The target is an FAD/FMN-containing dehydrogenase from Pigmentiphaga litoralis.

Target sequence: MIKTFAAVVLTLASLGAHAMEPGARVEPWTLDDQFDKPYAFSNDVKVLLVARSMDAAKVVNAAMEDQPAGYLEARKVVYVADIARVPSVGRMFMVPAMKKASYRIVLDREGTVAQKYVEQNDSVTWLQLRDGVLVNQKTYTDPGALRAALERAAD

The starting design, a 66-residue minibinder: MDLFLEQMLGQMKRLLRKSKKGAKAVREFIEESEEDPYFSKSQIEEFREVLEETEREKRRRRRRRR

Folding the sequences together gives this model.
Amino acid sequence: MIKTFAAVVLTLASLGAHAMEPGARVEPWTLDDQFDKPYAFSNDVKVLLVARSMDAAKVVNAAMEDQPAGYLEARKVVYVADIARVPSVGRMFMVPAMKKASYRIVLDREGTVAQKYVEQNDSVTWLQLRDGVLVNQKTYTDPGALRAALERAAD
Amino acid sequence: MDLFLEQMLGQMKRLLRKSKKGAKAVREFIEESEEDPYFSKSQIEEFREVLEETEREKRRRRRRRR
Repeated sequence: MIKTFAAVVLTLASLGAHAMEPGARVEPWTLDDQFDKPYAFSNDVKVLLVARSMDAAKVVNAAMEDQPAGYLEARKVVYVADIARVPSVGRMFMVPAMKKASYRIVLDREGTVAQKYVEQNDSVTWLQLRDGVLVNQKTYTDPGALRAALERAAD
Repeated sequence: MDLFLEQMLGQMKRLLRKSKKGAKAVREFIEESEEDPYFSKSQIEEFREVLEETEREKRRRRRRRR
């Protein structure tokens, strides 16, 4: 019998470093929201909603129009805004605008969370989770479609 | 009607009206955004329009007070 364990180094298939595969686990993380309040990722989150551009952020904001405070929380949806590419000066007026939103915005200032799981920046990414494990992934560019998906998430 | 973008533009106007340091900050933001775009070209043009209009308004007000 062969005993050669020149380990098949499963060299990390670098995951493409940018996209999450179904069955992958979301690693623990903590980020501050727009009010500088910490949010720690919890395995009971059903959806990570990720925006990495102003166009994507606009889609989320339009989908959330007229929704009450607590709407995302009731659906176990967490919204992460990757603002790593926003110039630091621009954050001086952007963050105050985010404080006017009726919904919580978890700020990924360095891109360290979003970059692990999301490649695209021109659309909103919907990461469907079950016990911290990715089940399905979708993208949205239409606010109406995103709003319908959020309504269904209340189930 | 993107209310988030409108709120952001409103915050930008407030920064511009409060100090000359605000105008420099907004110019730097626009230049940097052209290099590594989080914002679309049309959004950058909206920021530029707000900067230019607010600066023209400030010049008119200074002239009237004299």

The target's site has a largely nonpolar helical surface, including M54, F93, M94 and A97, beside a loop bearing R85, V86 and P87. The charged residues R52, D55, K58 and K100 also belong to it. All structures and binding effects here are predicted by computation, and none comes from an experiment. Each round mutates the parent, meaning the best design so far, and is compared with it.

## Round 1

What does Q7M+Q11M do in the binder's first helix? Computed binding stays about level, so the starting design remains the parent. Like the glutamines before them, M7 rests against target A97 and K100, and M11 against F93 and P96. More hydrophobic side chains on the same partners seem to add little.

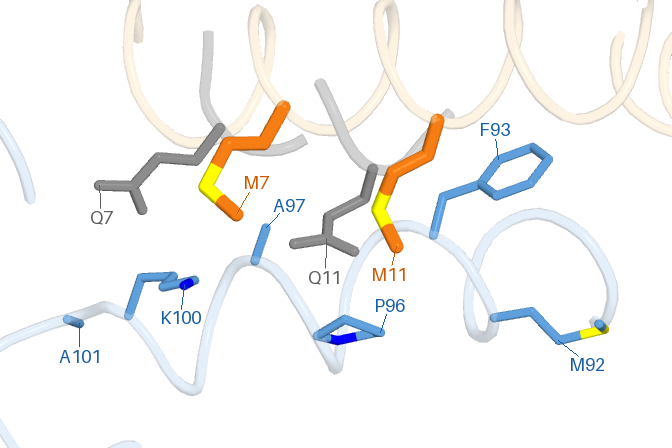
Q7M+Q11M near target F93, P96, A97 and K100, with old side chains gray, new ones orange and target residues blue. Dashes in these pictures mark polar contacts in a single prediction; the text goes by what most predictions agree on, which may be fewer bonds.

## Round 2

How does the binder respond to E32K+Y38L? Computed binding goes down sharply, and no reliable bound arrangement emerges. In the parent, E32 lies against target P87, while the loop residue Y38 touches target R52, S53, M54, I83, R85, V86 and M94. Leucine probably cannot fill the space of that broad ring, though this pair alone cannot assign blame.

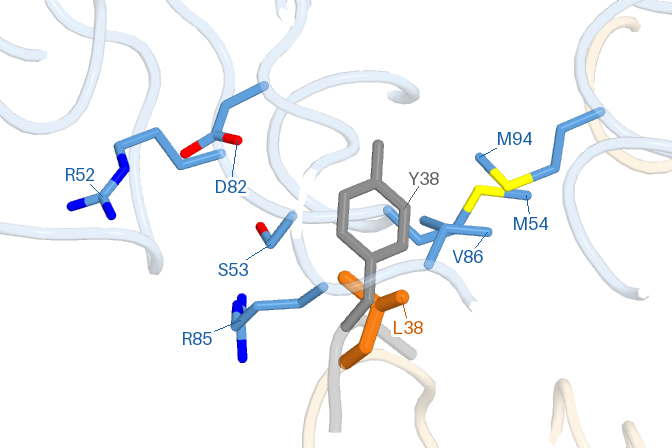
Y38L among target R52, S53, M54, R85 and V86.

## Round 3

What comes of adding two charges with Q7K+S40E? Computed binding goes down. Binder K7 keeps the glutamine's contacts with target A97 and K100, but now sets one lysine beside another. Binder S40 only grazed target D55, and E40 puts a negative charge near that acid. Repulsion at either spot could explain the loss.

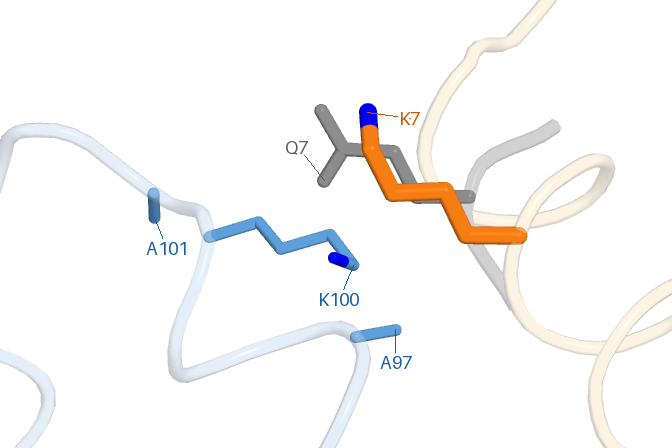
Q7K beside target A97, K100 and A101.

## Round 4

Near the binder's N-terminus, what is the effect of D2E+L5K? Down goes computed binding. D2 leaned on target K58 and L5 brushed it, whereas neither replacement holds a lasting contact. Binder F4 also loses target N61, suggesting that this end of the helix sits less snugly.

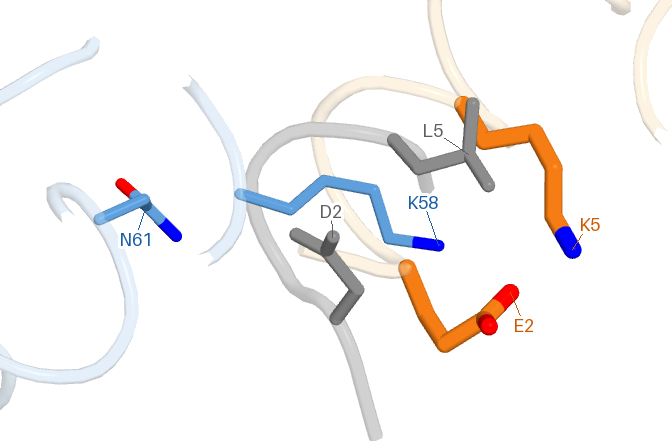
D2E+L5K near target K58 and N61.

## Round 5

Where does E28D+F39R lead? Computed binding goes far down, and the binder can no longer be placed with confidence. Binder E28 hardly reached target V89, but F39 nestled against target M54 and V86. Putting a charged arginine on that nonpolar patch is the likelier cause.

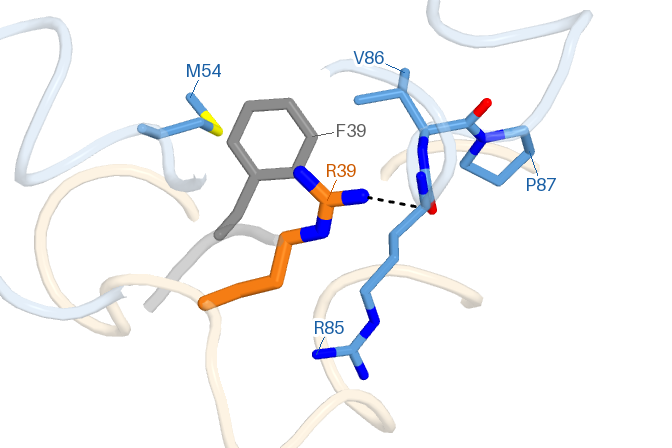
F39R beside target M54, R85, V86 and P87.

## Round 6

What if one ring is added and another removed, with M8F+Y38I? Computed binding goes down steeply. Binder F8 keeps target F93 and M94 and adds M54. Binder I38 preserves the backbone hydrogen bond to target M54, but otherwise touches only S53 and V86. The short, branched isoleucine appears to leave much of the tyrosine's space empty.

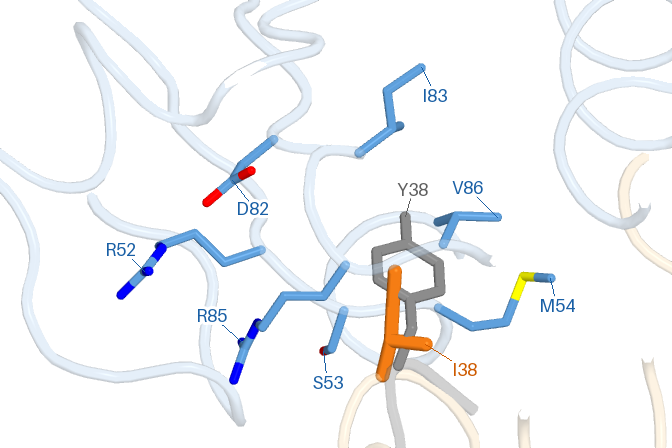
Y38I among target S53, M54, I83, R85 and V86.

## Round 7

How does F29W+P37Q compare with the parent? Computed binding is essentially unchanged, and neither mutation is kept. Tryptophan in the binder's second helix covers target P87, V89, G90 and F93, just as phenylalanine did. Binder position 37 hydrogen-bonds to target R85 through its backbone, which glutamine can supply as well as proline.

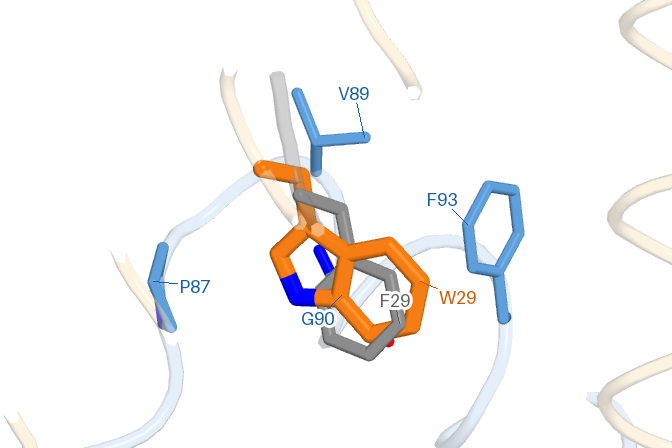
F29W beside target P87, V89, G90 and F93.

## Round 8

What happens when D2P+E32K replaces two acids? Computed binding goes up, and this becomes the parent. Binder P2 gives up the aspartate's contact with target K58 and only skims N61, while K32 stays on target P87. Binder F4 gains target A57 and M94. Proline may help settle the start of the helix, but the mutated residues' own contacts do not explain the gain.

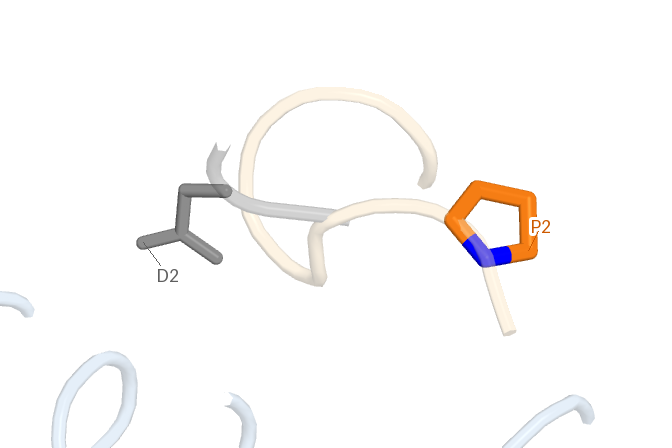
D2P, with the old binder laid onto the new pose and no target residue near enough to draw.

## Round 9

Does K32L+S33A, in the second helix, change anything? Computed binding holds about steady, and the parent stays. Leucine meets target P87 as lysine did, and alanine, like serine, scarcely reaches it. Glutamate, lysine and leucine all make the contact from binder position 32, so it seems undemanding about chemistry.

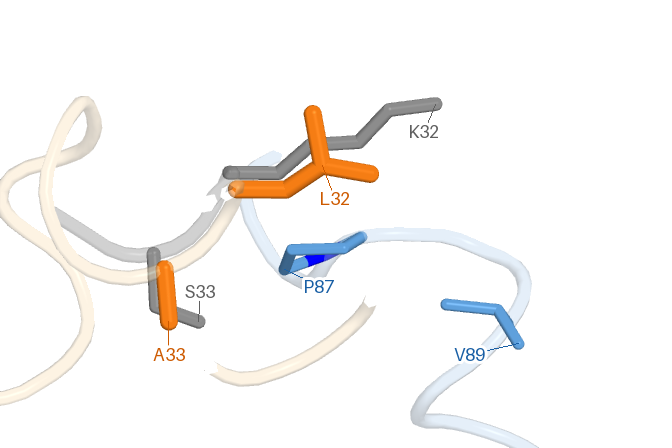
K32L+S33A near target P87 and V89.

## Round 10

What follows from M1Q+F4Y? There is little change in computed binding, so the pair is dropped. Binder Q1 trades methionine's contact with target A101 for a faint one with S102. Binder Y4 retains target M54, A57, N61, A97 and M98, losing only M94. The added hydroxyl apparently fits without offering an advantage.

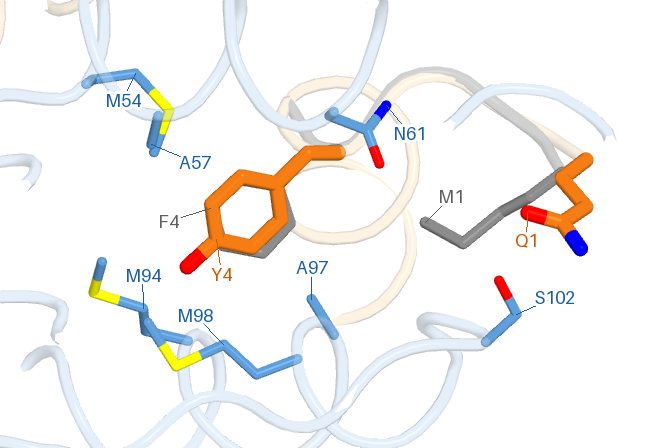
M1Q+F4Y with target M54, A57, N61, A97, M98 and S102.

## Round 11

How does the target receive Y38D+Q43R? Computed binding goes down heavily, leaving no trustworthy model of the complex. A small, charged aspartate is a poor substitute for the binder's widely contacting tyrosine ring. Binder Q43 lay against target M54 and hydrogen-bonded to D55. Arginine could in principle pair with that acid, but nothing here shows it doing so.

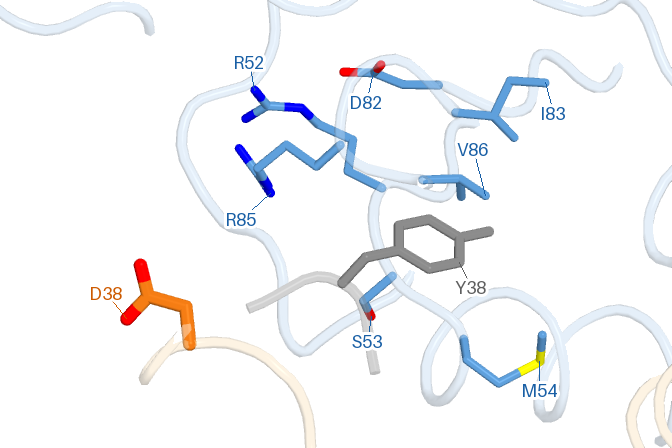
Y38D laid onto the parent's pose, among target R52, M54, D82, R85 and V86.

## Round 12

What about the more hydrophobic pair M12F+Q43M? It sends computed binding down. Binder position 12 touches target F93 either way. Binder M43 still meets target M54 but cannot make glutamine's hydrogen bond to D55, and binder F4 slips off target A57 and N61. The missing polar bond is a plausible cause, although the bulk of F12 may contribute.

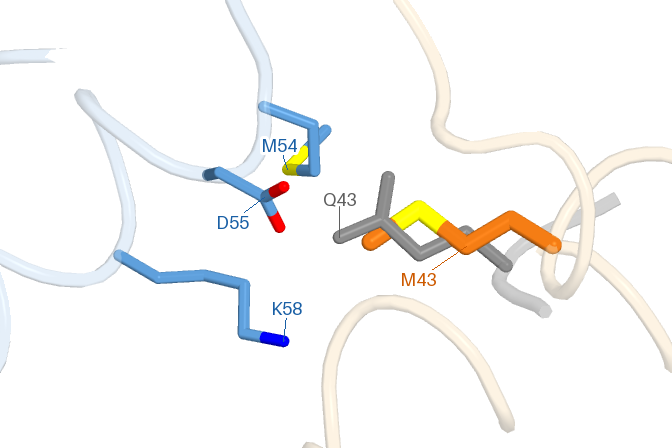
Q43M beside target M54, D55 and K58.

## Round 13

Back in the first helix, what does L5F+Q7E bring? Computed binding goes up, and both mutations join the parent. Binder F5 settles against target M54 and K58, which leucine only brushed. Binder E7 keeps target A97 and K100 and forms a salt bridge with the latter, although binder D36 loses its bridge to target R85. Fuller packing and complementary charge may each help.

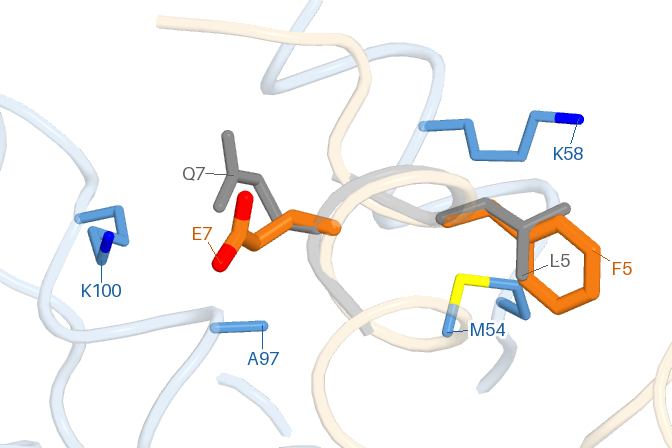
L5F+Q7E with target M54, K58, A97 and K100.

## Round 14

How do two loop lysines, D36K+Y38K, fare? Computed binding goes down a long way, with no dependable placement of the binder. Both original residues touched target R85, and Y38 also touched target R52. The mutations remove the ring and would bring positive charges toward these arginines, probably costing packing and adding repulsion.

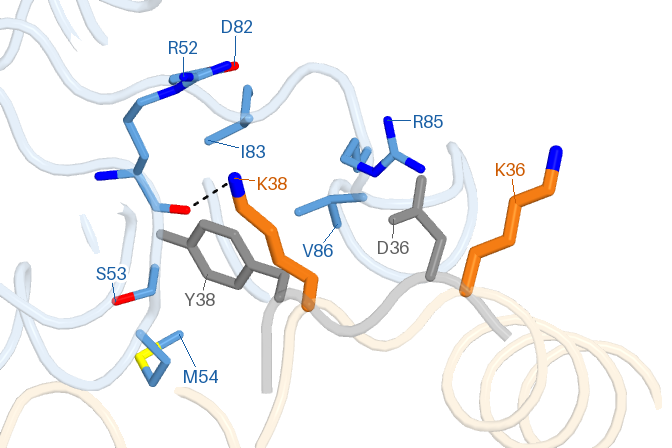
D36K+Y38K near target R52, M54, R85 and V86.

## Round 15

What results from F5L+F29N? Computed binding goes down greatly. Restored to leucine, binder position 5 loses its hold on target M54 and K58. Binder N29 hydrogen-bonds to the backbone of target V89 and G90, but no longer reaches F93. The new polar bonds apparently cannot make up for removing two aromatic rings.

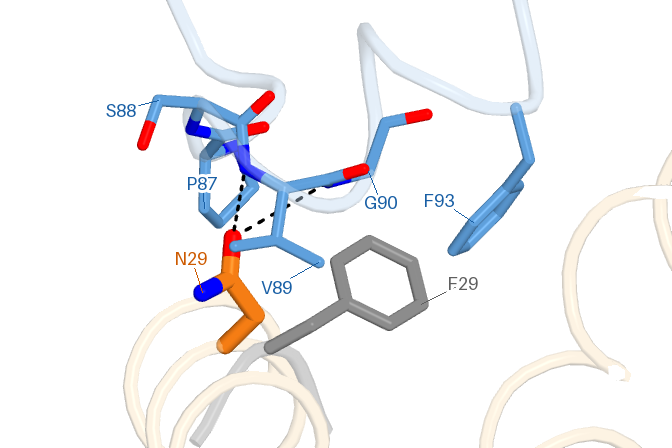
F29N beside target P87, V89, G90 and F93.

## Round 16

What do two familiar mutations do together as K32L+Y38I? Computed binding goes down. Binder L32 keeps target P87, while I38 again retains the backbone bond to target M54 but packs against only S53 and V86. Since K32L was part of a neutral pair in round 9, the lost tyrosine is the stronger suspect.

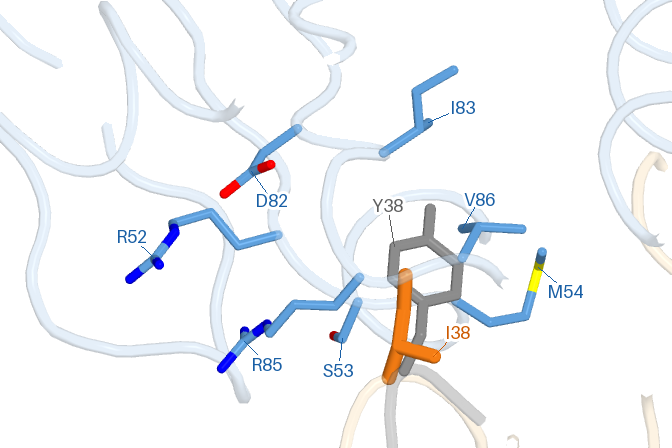
Y38I with target R52, S53, M54, R85 and V86.

## Round 17

Which way does D36E+Y38R move things? Computed binding goes sharply down. Binder E36 adds a salt bridge to the contact that aspartate had with target R85. Binder R38 hydrogen-bonds to the backbones of target R52 and M54, but sheds most of tyrosine's packing and sits near the positive charges of R52 and R85. Those costs seem to outweigh the new bonds.

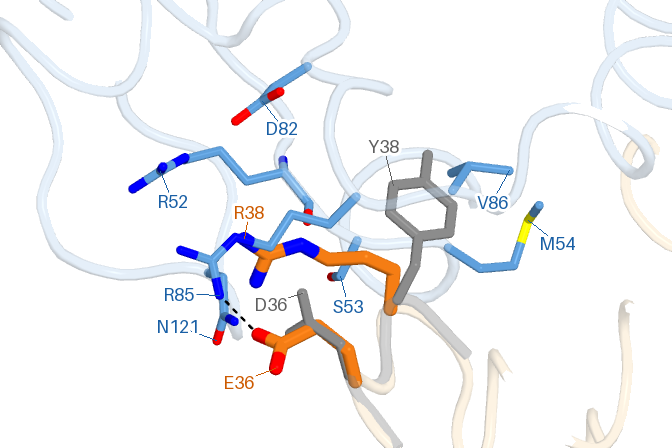
D36E+Y38R near target R52, M54, D82 and R85.

## Round 18

What is the outcome of F4E+V26A? Computed binding stays about the same, and the parent is retained. Binder E4 keeps target M54 and N61 and gains a backbone hydrogen bond to N61, but loses A57, A97 and M98. Binder A26 grazes target F93, where valine had no stable contact. New contacts elsewhere, such as binder L15 with target M92, may offset the lost ring.

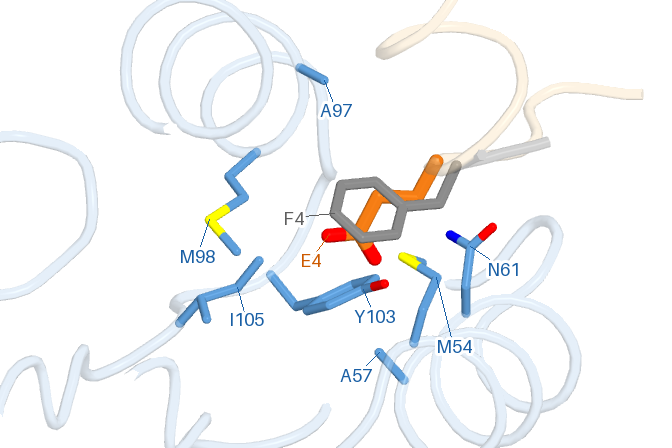
F4E among target M54, A57, N61, A97 and M98.

## Round 19

How does P2N+M8I play out? Computed binding goes up, and both mutations are kept. Where proline only skimmed target N61, binder N2 rests on K58 and hydrogen-bonds to its backbone. Binder I8 adds target M54 and A97 to methionine's partners, F93 and M94, suggesting a good fit to this nonpolar patch. Either mutation could drive the gain, which comes even as binder E7 loses its salt bridge to target K100.

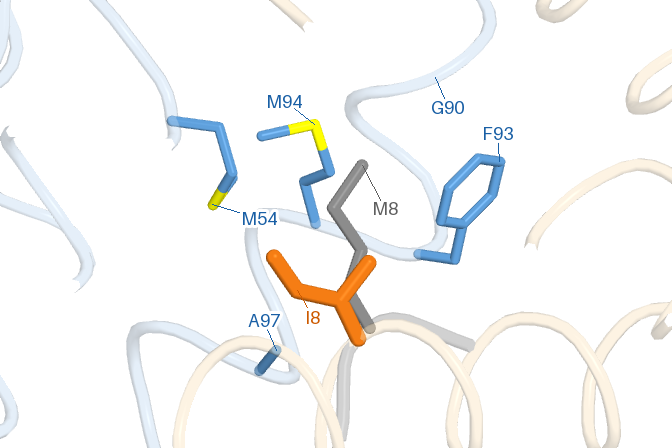
M8I among target M54, G90, F93, M94 and A97.

## What this target wants

The best design is that of round 19. It carries D2N+L5F+Q7E+M8I+E32K relative to the start, with far better computed binding and a confidently predicted interface.

Final sequence: MNLFFEEILGQMKRLLRKSKKGAKAVREFIEKSEEDPYFSKSQIEEFREVLEETEREKRRRRRRRR

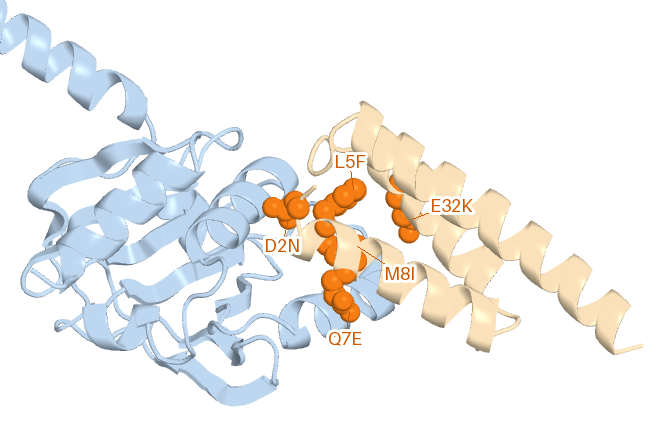
The whole final complex, with the target pale blue, the binder pale orange and side chains that differ from the start as orange spheres.

The predictions most consistently favor tyrosine at binder position 38, spanning target R52, S53 and M54 on one side and I83, R85 and V86 on the other. Every pair that replaces it lowers computed binding, even when its backbone hydrogen bond survives, though no other aromatic residue is tried there. They also favor nonpolar cover around target M54, F93 and M94: phenylalanine at binder positions 5 and 39, isoleucine at 8, and phenylalanine or tryptophan at 29.

Around that core, the predictions favor matched polar partners, with binder N2 at the backbone of target K58, binder E7 near target K100, and binder Q43 at target D55. Binder positions 4 and 32 accept quite varied side chains. Because mutations always come in pairs, each of these preferences is an inference.

The predictions argue against shrinking or charging Y38, putting small polar residues at 29 or charge at 39, and placing like charges beside target D55, R85 or K100. Where much of the aromatic packing at binder position 29 or 38 is lost, extra hydrogen bonds do not restore computed binding.